Designing a minibinder for 1,2-phenylacetyl-CoA epoxidase subunit D

A tryptophan, the first of two that end the chain, marks the binding site on subunit D of bacterial 1,2-phenylacetyl-CoA epoxidase. The site also includes a loop that mixes acidic and hydrophobic residues. All structures and outcomes here are model predictions, and none comes from an experiment.

Target sequence: MDDLTRISEPGAETPAEPQASEPAASTDLRERVIEVLRTCYDPEIPVNIYDLGLIYDIEITAEGAVTVRMTLTAPGCPVAFSLPAEVEAKLRGVEGVTDARVELVWDPPWTPDRMSETARLQLGWW

Starting binder, 68 residues: PPYYTAQAYYYFELARLVIRRVRREIRSRRGRRRTIRYIERLRRENFHRSRFFDIMLEYLLEKLRALQ

Co-folded model of the target and the binder:
């Protein structure tokens, strides 16, 4: 048995189960938000930010205001400021989103354990 | 999909190759020890060239050392 199948479990989790204040329509909106996040890519790693495990939390209000808490693979990345703006712009184009905000967080630091199964397969790692 | 530099693609592929070596060598203590030394050498040689590659090498070392 190859021990590398135990290097990491999928680390990227969507936020906790839908809250009582999130109706079924906002669950569909959550899926659309996630699909957009899969179109956003890390500037150094050719893997989308959702599968890379950079998304720590997605909050969506009943009004369609989206807050994404995310990190970067390293705090010193020179393009750190352009990626949040790209994500916000793309999210604002999603049907049902009334506002979008990205909050950069640095704790906990990102580790490869957060990568999804899809991202790990791209590296030959599962 | 964004445009990536040749250097970014190079280090992504190099990470894939290192992972493949780890998978071949991880089953025995001697294989793990050889691979640890190999990765330690790569880290010294790659310092500051690719943050992604450095993170991946450190991560693989931690996993290999935990099995010793």
């Amino acid at each position: 048995m190859d021990d590398l199948t135990r290097i990491s479990e999928p680390g990227a989790e969507t936020p906790a189960e839908p809250q009582a204040s999130e109706p079924a329509a906002s669950t569909d909106l959550r899926e659309r938000v996630i699909e957009v996040l899969r179109t956003c890519y890390d500037p150094e790693i050719p893997v989308n930010i959702y599968d890379l495990g950079l998304i720590y939390d997605i909050e969506i209000t009943a009004e369609g205001a989206v807050t994404v808490r995310m990190t970067l693979t390293a705090p010193g990345c020179p393009v750190a400021f352009s990626l949040p703006a790209e994500v916000e712009a793309k999210l604002r184009g999603v049907e049902g989103v009334t506002d979008a905000r990205v909050e950069l967080v640095w704790d906990p630091p990102w580790t490869p354990d957060r990568m999804s199964e899809t991202a790990r397969l791209q590296l030959g790692w599962w | 999909p964004p445009y990536y530099t040749a250097q970014a693609y190079y280090y992504f592929e190099l990470a894939r190759l290192v992972i493949r070596r780890v998978r071949r060598e991880i089953r025995s203590r001697r294989g793990r020890r050889r691979t640890i030394r190999y990765i330690e050498r790569l880290r010294r040689e790659n310092f500051h060239r690719s943050r992604f590659f450095d993170i991946m090498l450190e991560y693989l070392l931690e996993k290999l050392r935990a099995l010793q």

The binder meets the target through its N-terminal loop and its first and third helices. Each variant is made from, and compared with, the best design so far, called the parent.

Does Ala15 to Leu, in the binder's first helix, leave the target bound more firmly? Yes, the prediction is for firmer binding. Alanine only grazes target Leu123, whereas leucine packs against it, so the longer hydrophobic side chain probably fills a gap. Binder Phe52 also shifts from target Leu123 to Thr73 and Trp110. This variant becomes the parent.

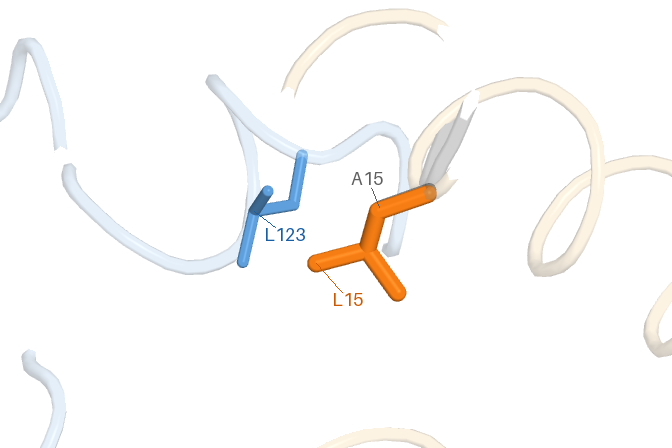
Ala15 to Leu beside target Leu123, with the old side chain gray, the new one orange and the target blue. Each close-up shows one of several predicted models, with close polar atoms joined by dashes; the text counts only contacts that most of the models share.

Does Ile26 to Lys improve on the parent? No, predicted binding is on a par. Neither side chain at this first-helix position keeps a steady contact with the target, which may explain why a charge is tolerated. Binder Ile19 loses contact with target Leu123 at no evident cost. The parent stays.

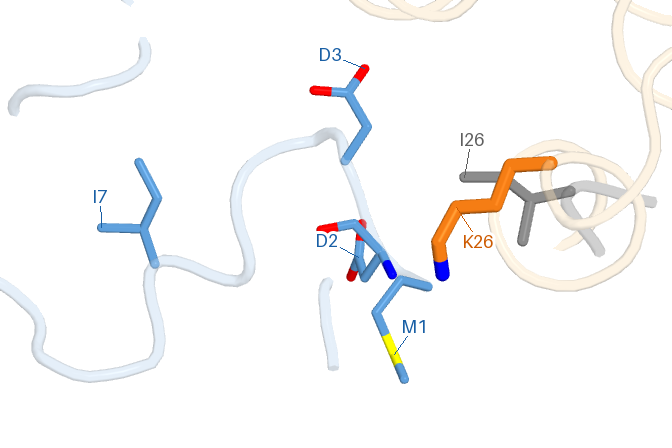
Ile26 to Lys, with target Met1, Asp2, Asp3 and Ile7.

Would Ala8 to Gly together with Ser50 to Asn make binding weaker or stronger? Stronger, the model predicts. In the loop before the third helix, Asn50 hydrogen-bonds to the backbone of target Glu44, which serine scarcely reaches. In the first helix, Gly8 gives up alanine's packing against that glutamate. Binder Tyr4 loses its hydrogen bonds to the target, while binder Thr5 gains a backbone-to-backbone bond with target Pro43. Neither mutation can be credited alone, and both are carried forward.

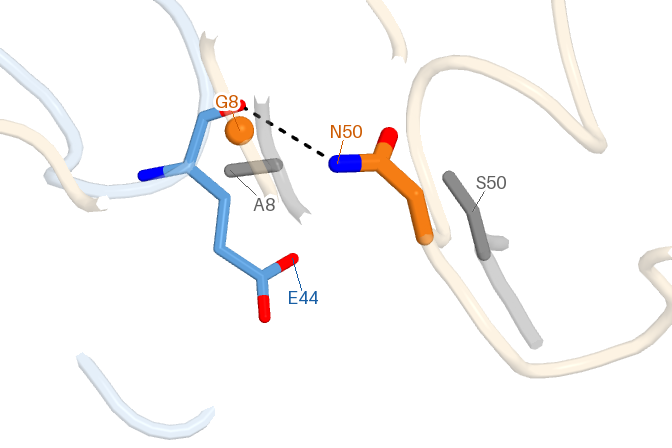
Ala8 to Gly and Ser50 to Asn, with target Glu44.

What is the net effect of Arg51 to Met with Phe52 to His, both in the third helix? A large net loss in predicted binding. In the parent, Arg51 only skims the target, but Phe52 nestles against target Ile45, Leu52 and Trp110. A polar histidine may suit that hydrophobic patch poorly, though the variant cannot be placed reliably on the target, so its contacts offer no explanation. Both mutations are dropped.

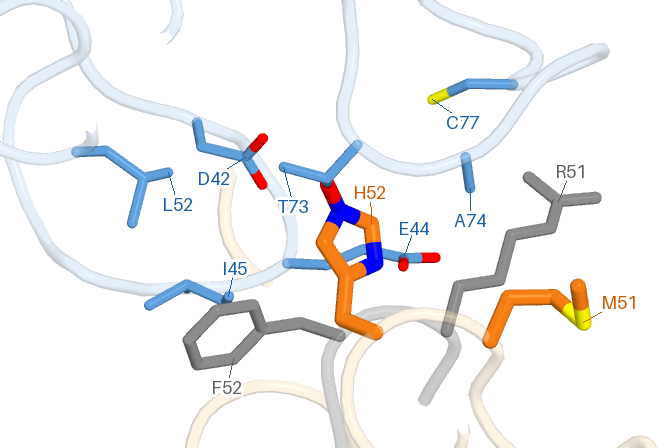
Arg51 to Met and Phe52 to His, with target residues including Ile45, Leu52 and Ala74.

How does Phe52 to Lys alone alter the interaction? The computed interaction is greatly diminished. Lysine forms salt bridges with target Asp42 and Glu44 and a hydrogen bond to Thr73, but loses the ring's contacts with target Leu52 and Trp110. The new polar bonds apparently cannot repay the lost hydrophobic packing and the cost of drawing a charge out of water. Phe52 stays.

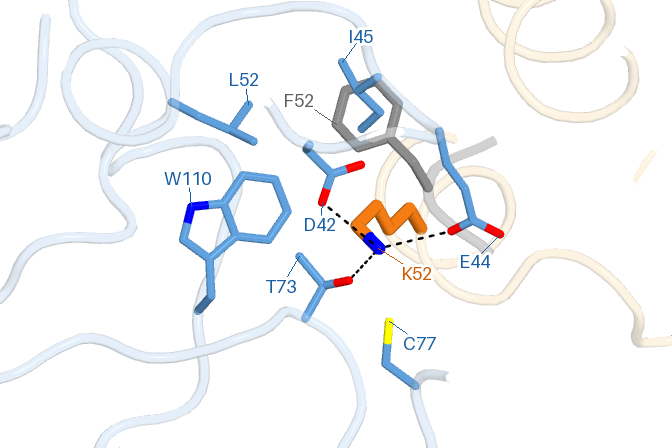
Phe52 to Lys, with target residues including Asp42, Glu44, Leu52 and Trp110.

Good or bad for binding: Arg16 to His with Phe52 to Leu? Very bad, by prediction. In the first helix, His16 still touches target Leu123 but lacks arginine's hydrogen bond to the backbone of target Gln122. Leu52 in the binder keeps target Ile45 and Trp110 and adds polar neighbors, but misses the target's own Leu52. Either mutation could be responsible, and neither is kept.

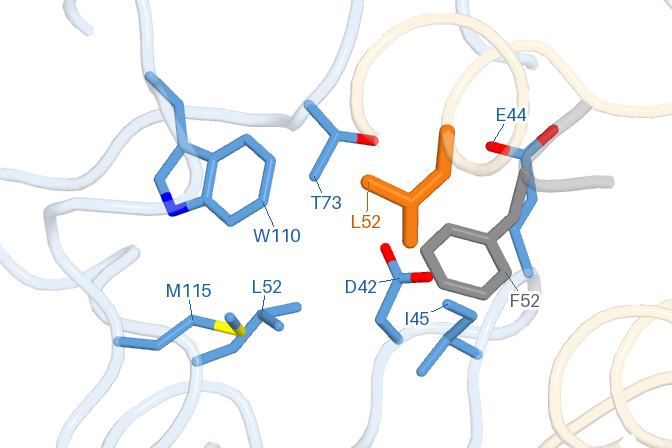
Phe52 to Leu, with target residues including Ile45, Leu52 and Trp110.

Is the target held more firmly after Phe12 to Gln? No, far less firmly in the model. From the first helix, Phe12 spans two stretches of the target, Pro46 and Val47 in one and Gln122 and Leu123 in the other. Glutamine retains only Pro46, and binder Leu15 also loses target Leu123. A broad nonpolar ring seems to tie this region together, and the parent keeps it.

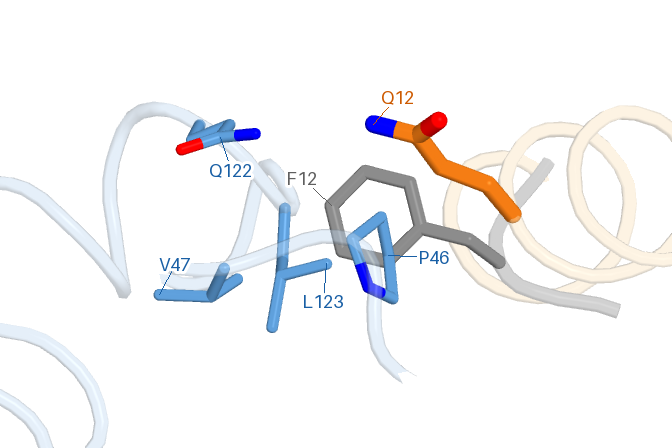
Phe12 to Gln, with target Pro46, Val47, Gln122 and Leu123.

Compared with the parent, does the Arg51 to Tyr variant show improved binding? No, the two are predicted to be about level. Tyrosine lies against target Ala74, Gly76 and Cys77, which arginine only brushes. Covering these small residues apparently adds little, and the mutation is not adopted.

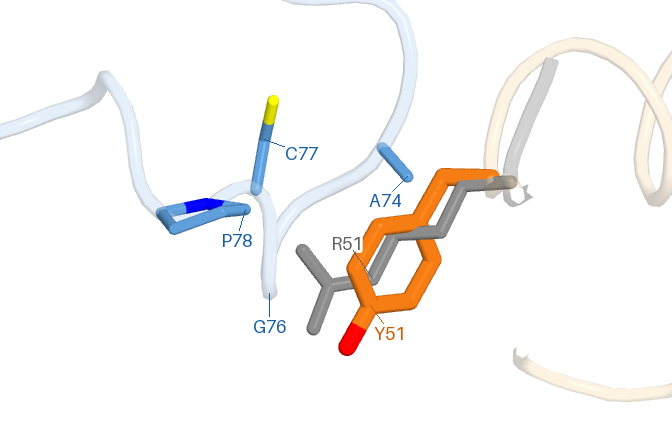
Arg51 to Tyr, with target Ala74, Gly76, Cys77 and Pro78.

Would the Ile55 to Gln variant bind more weakly or more strongly? More weakly is the expectation. From the third helix, isoleucine rests on target Thr73, Trp110 and Pro112. Glutamine hydrogen-bonds to the Thr73 backbone but leaves the other two, suggesting that nonpolar contact with their rings is worth more than the added bond. Ile55 stays.

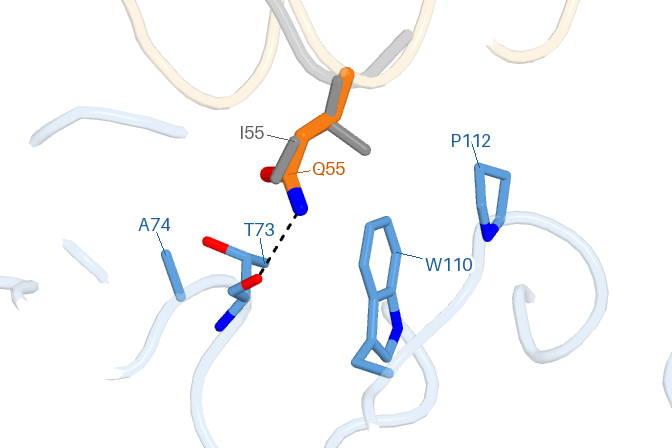
Ile55 to Gln, with target Thr73, Ala74, Trp110 and Pro112.

What does Arg16 to Trp do to binding overall? It brings a large computed loss. Tryptophan contacts target Leu123 and Gly124, but the hydrogen bond to the backbone of target Gln122 disappears, as it does with histidine. Arginine's long, flexible side chain probably delivers a donor where neither ring does. The parent is unchanged.

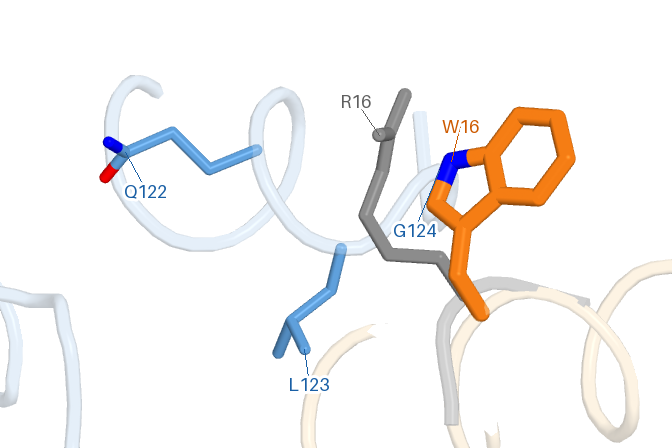
Arg16 to Trp, with target Gln122, Leu123 and Gly124.

How does Tyr4 to Asp, in the binder's N-terminal loop, change the interaction? It leaves the predicted strength essentially unaltered. Tyrosine sits against target Pro43 and Pro46, while aspartate hardly reaches Pro43, and binder Thr5 loses its backbone bond. Binder Tyr3 takes over both prolines, which may compensate. The mutation is not carried forward.

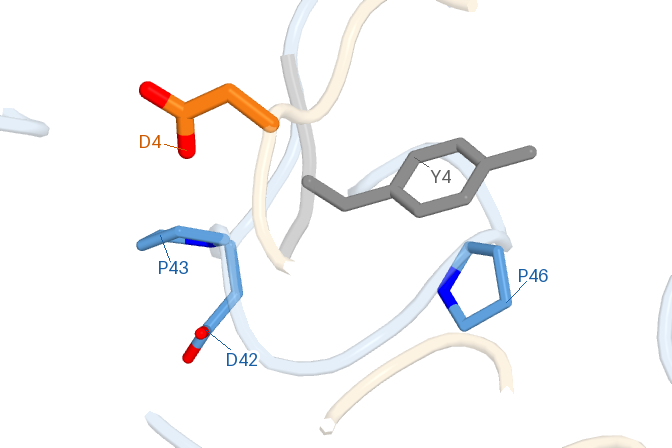
Tyr4 to Asp, with target Asp42, Pro43 and Pro46.

Is Thr5 to Phe, in the same loop, good or bad for binding? Bad, according to the model. Phenylalanine leans on target Pro43, but the backbone hydrogen bond to that residue goes, and binder Tyr4 loses both target prolines. The bulky ring may displace the loop, at a cost that new contacts elsewhere do not cover. Thr5 stays.

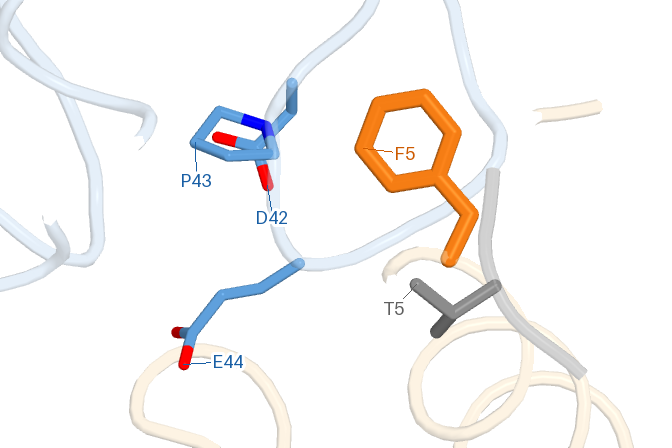
Thr5 to Phe, with target Asp42, Pro43 and Glu44.

Does Phe12 to Asn give a firmer hold than the parent has? No, the predicted hold is much looser. Asparagine keeps target Pro46 and hydrogen-bonds to the Glu44 backbone, but loses Val47, Gln122 and Leu123. Binder Leu15 again parts from target Leu123. As with glutamine, a smaller polar side chain seems unable to bridge the two surfaces, so Phe12 remains.

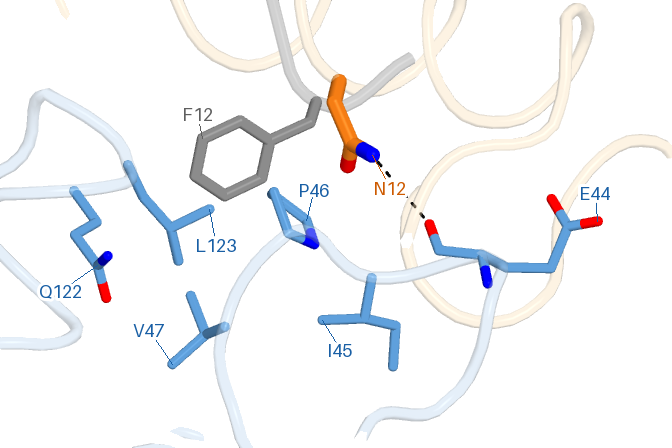
Phe12 to Asn, with target residues including Glu44, Pro46, Val47 and Leu123.

Does binding improve with Tyr9 to Phe plus Ile19 to Gly, both in the first helix? No, modelled binding declines. Either ring at position 9 makes only glancing contact with target Pro46. Glycine, however, gives up isoleucine's packing against target Leu123 and Trp125, and tends to destabilize helices. That makes position 19 the likelier cause, though no variant isolates it. Both mutations are set aside.

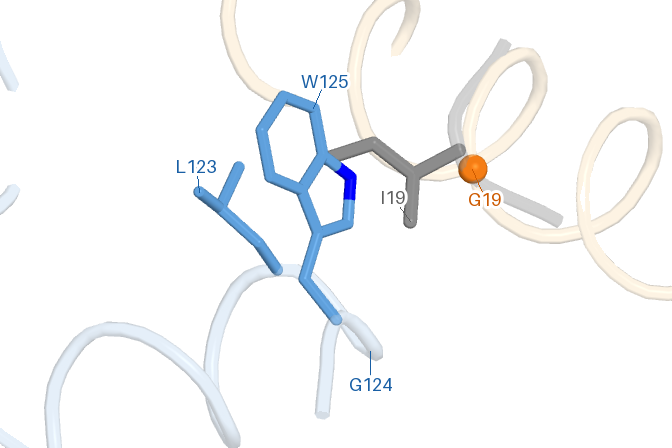
Ile19 to Gly, with target Leu123, Gly124 and Trp125.

Would Tyr4 to Val weaken binding or strengthen it? It is predicted to strengthen it. Valine keeps target Pro43 and Pro46 and adds Tyr41 and Ile45. Binder Pro1 now meets target Tyr41, binder Tyr9 settles on target Pro46, and binder Thr5 gains another hydrogen bond to the target's Pro43 backbone. A compact hydrophobic residue seems to seat the two loops together better than tyrosine or aspartate does. This variant becomes the parent.

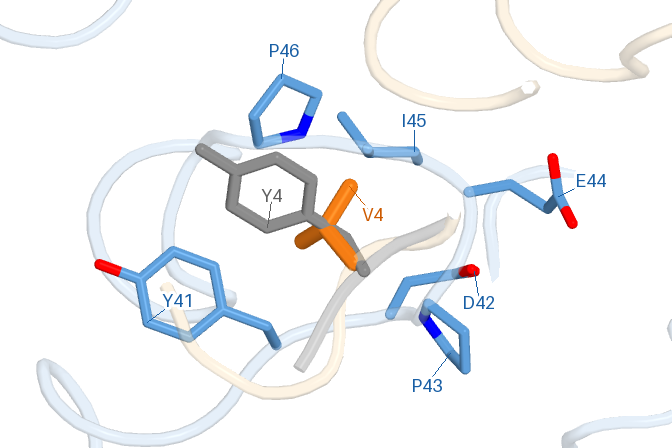
Tyr4 to Val, with the target loop from Tyr41 to Pro46.

What is the net effect of Val4 to Tyr combined with Asn50 to Ser? A net loss in computed binding. Of valine's target partners, tyrosine keeps only Pro46, and serine drops the hydrogen bond to the backbone of target Glu44. The preceding comparison suggests that position 4 contributes, while the share of position 50 remains unknown. Val4 and Asn50 stay.

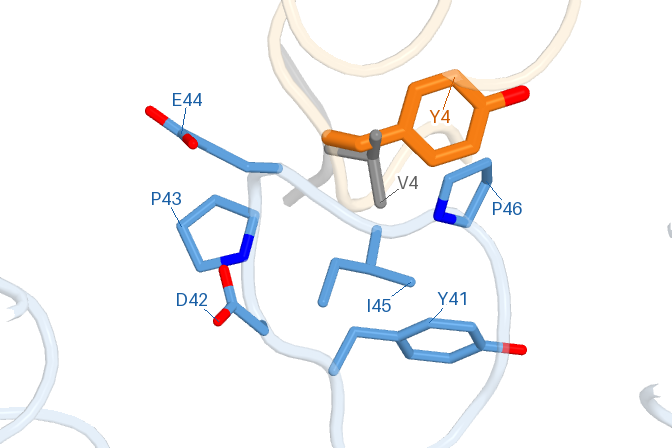
Val4 to Tyr, with the target loop from Tyr41 to Pro46.

The best design overall carries Tyr4 to Val, Ala8 to Gly, Ala15 to Leu and Ser50 to Asn. It is predicted to bind far better than the start, with a confidently modelled interface.

Final sequence: PPYVTAQGYYYFELLRLVIRRVRREIRSRRGRRRTIRYIERLRRENFHRNRFFDIMLEYLLEKLRALQ

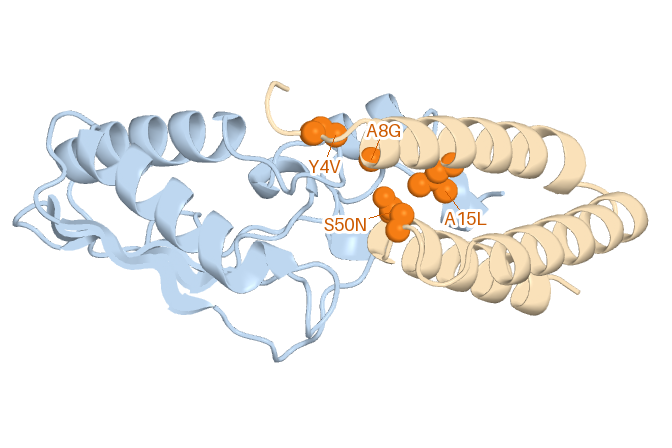
The final complex, with the target pale blue, the binder pale orange and side chains that differ from the start as orange spheres.

Against this target, the predictions favor aromatic rings at binder positions 12 and 52: one phenylalanine bridging target Pro46 and Leu123, the other against target Ile45, Leu52 and Trp110. Around them they favor aliphatic side chains, namely Leu15, Ile55 and probably Ile19, with a compact Val4 in the loop.

The favored polar contacts mostly reach the target's backbone, from binder Arg16 to target Gln122, binder Thr5 to target Pro43 and, less certainly, binder Asn50 to target Glu44. Binder Arg23 and Tyr59 contact the target's terminal tryptophans but are untested, while binder positions 26 and 51 each tolerate the single mutation tried. The predictions argue against bulky rings at binder positions 5 and 16, and against polar side chains at 12, 52 and 55, even when these bring new hydrogen bonds or salt bridges.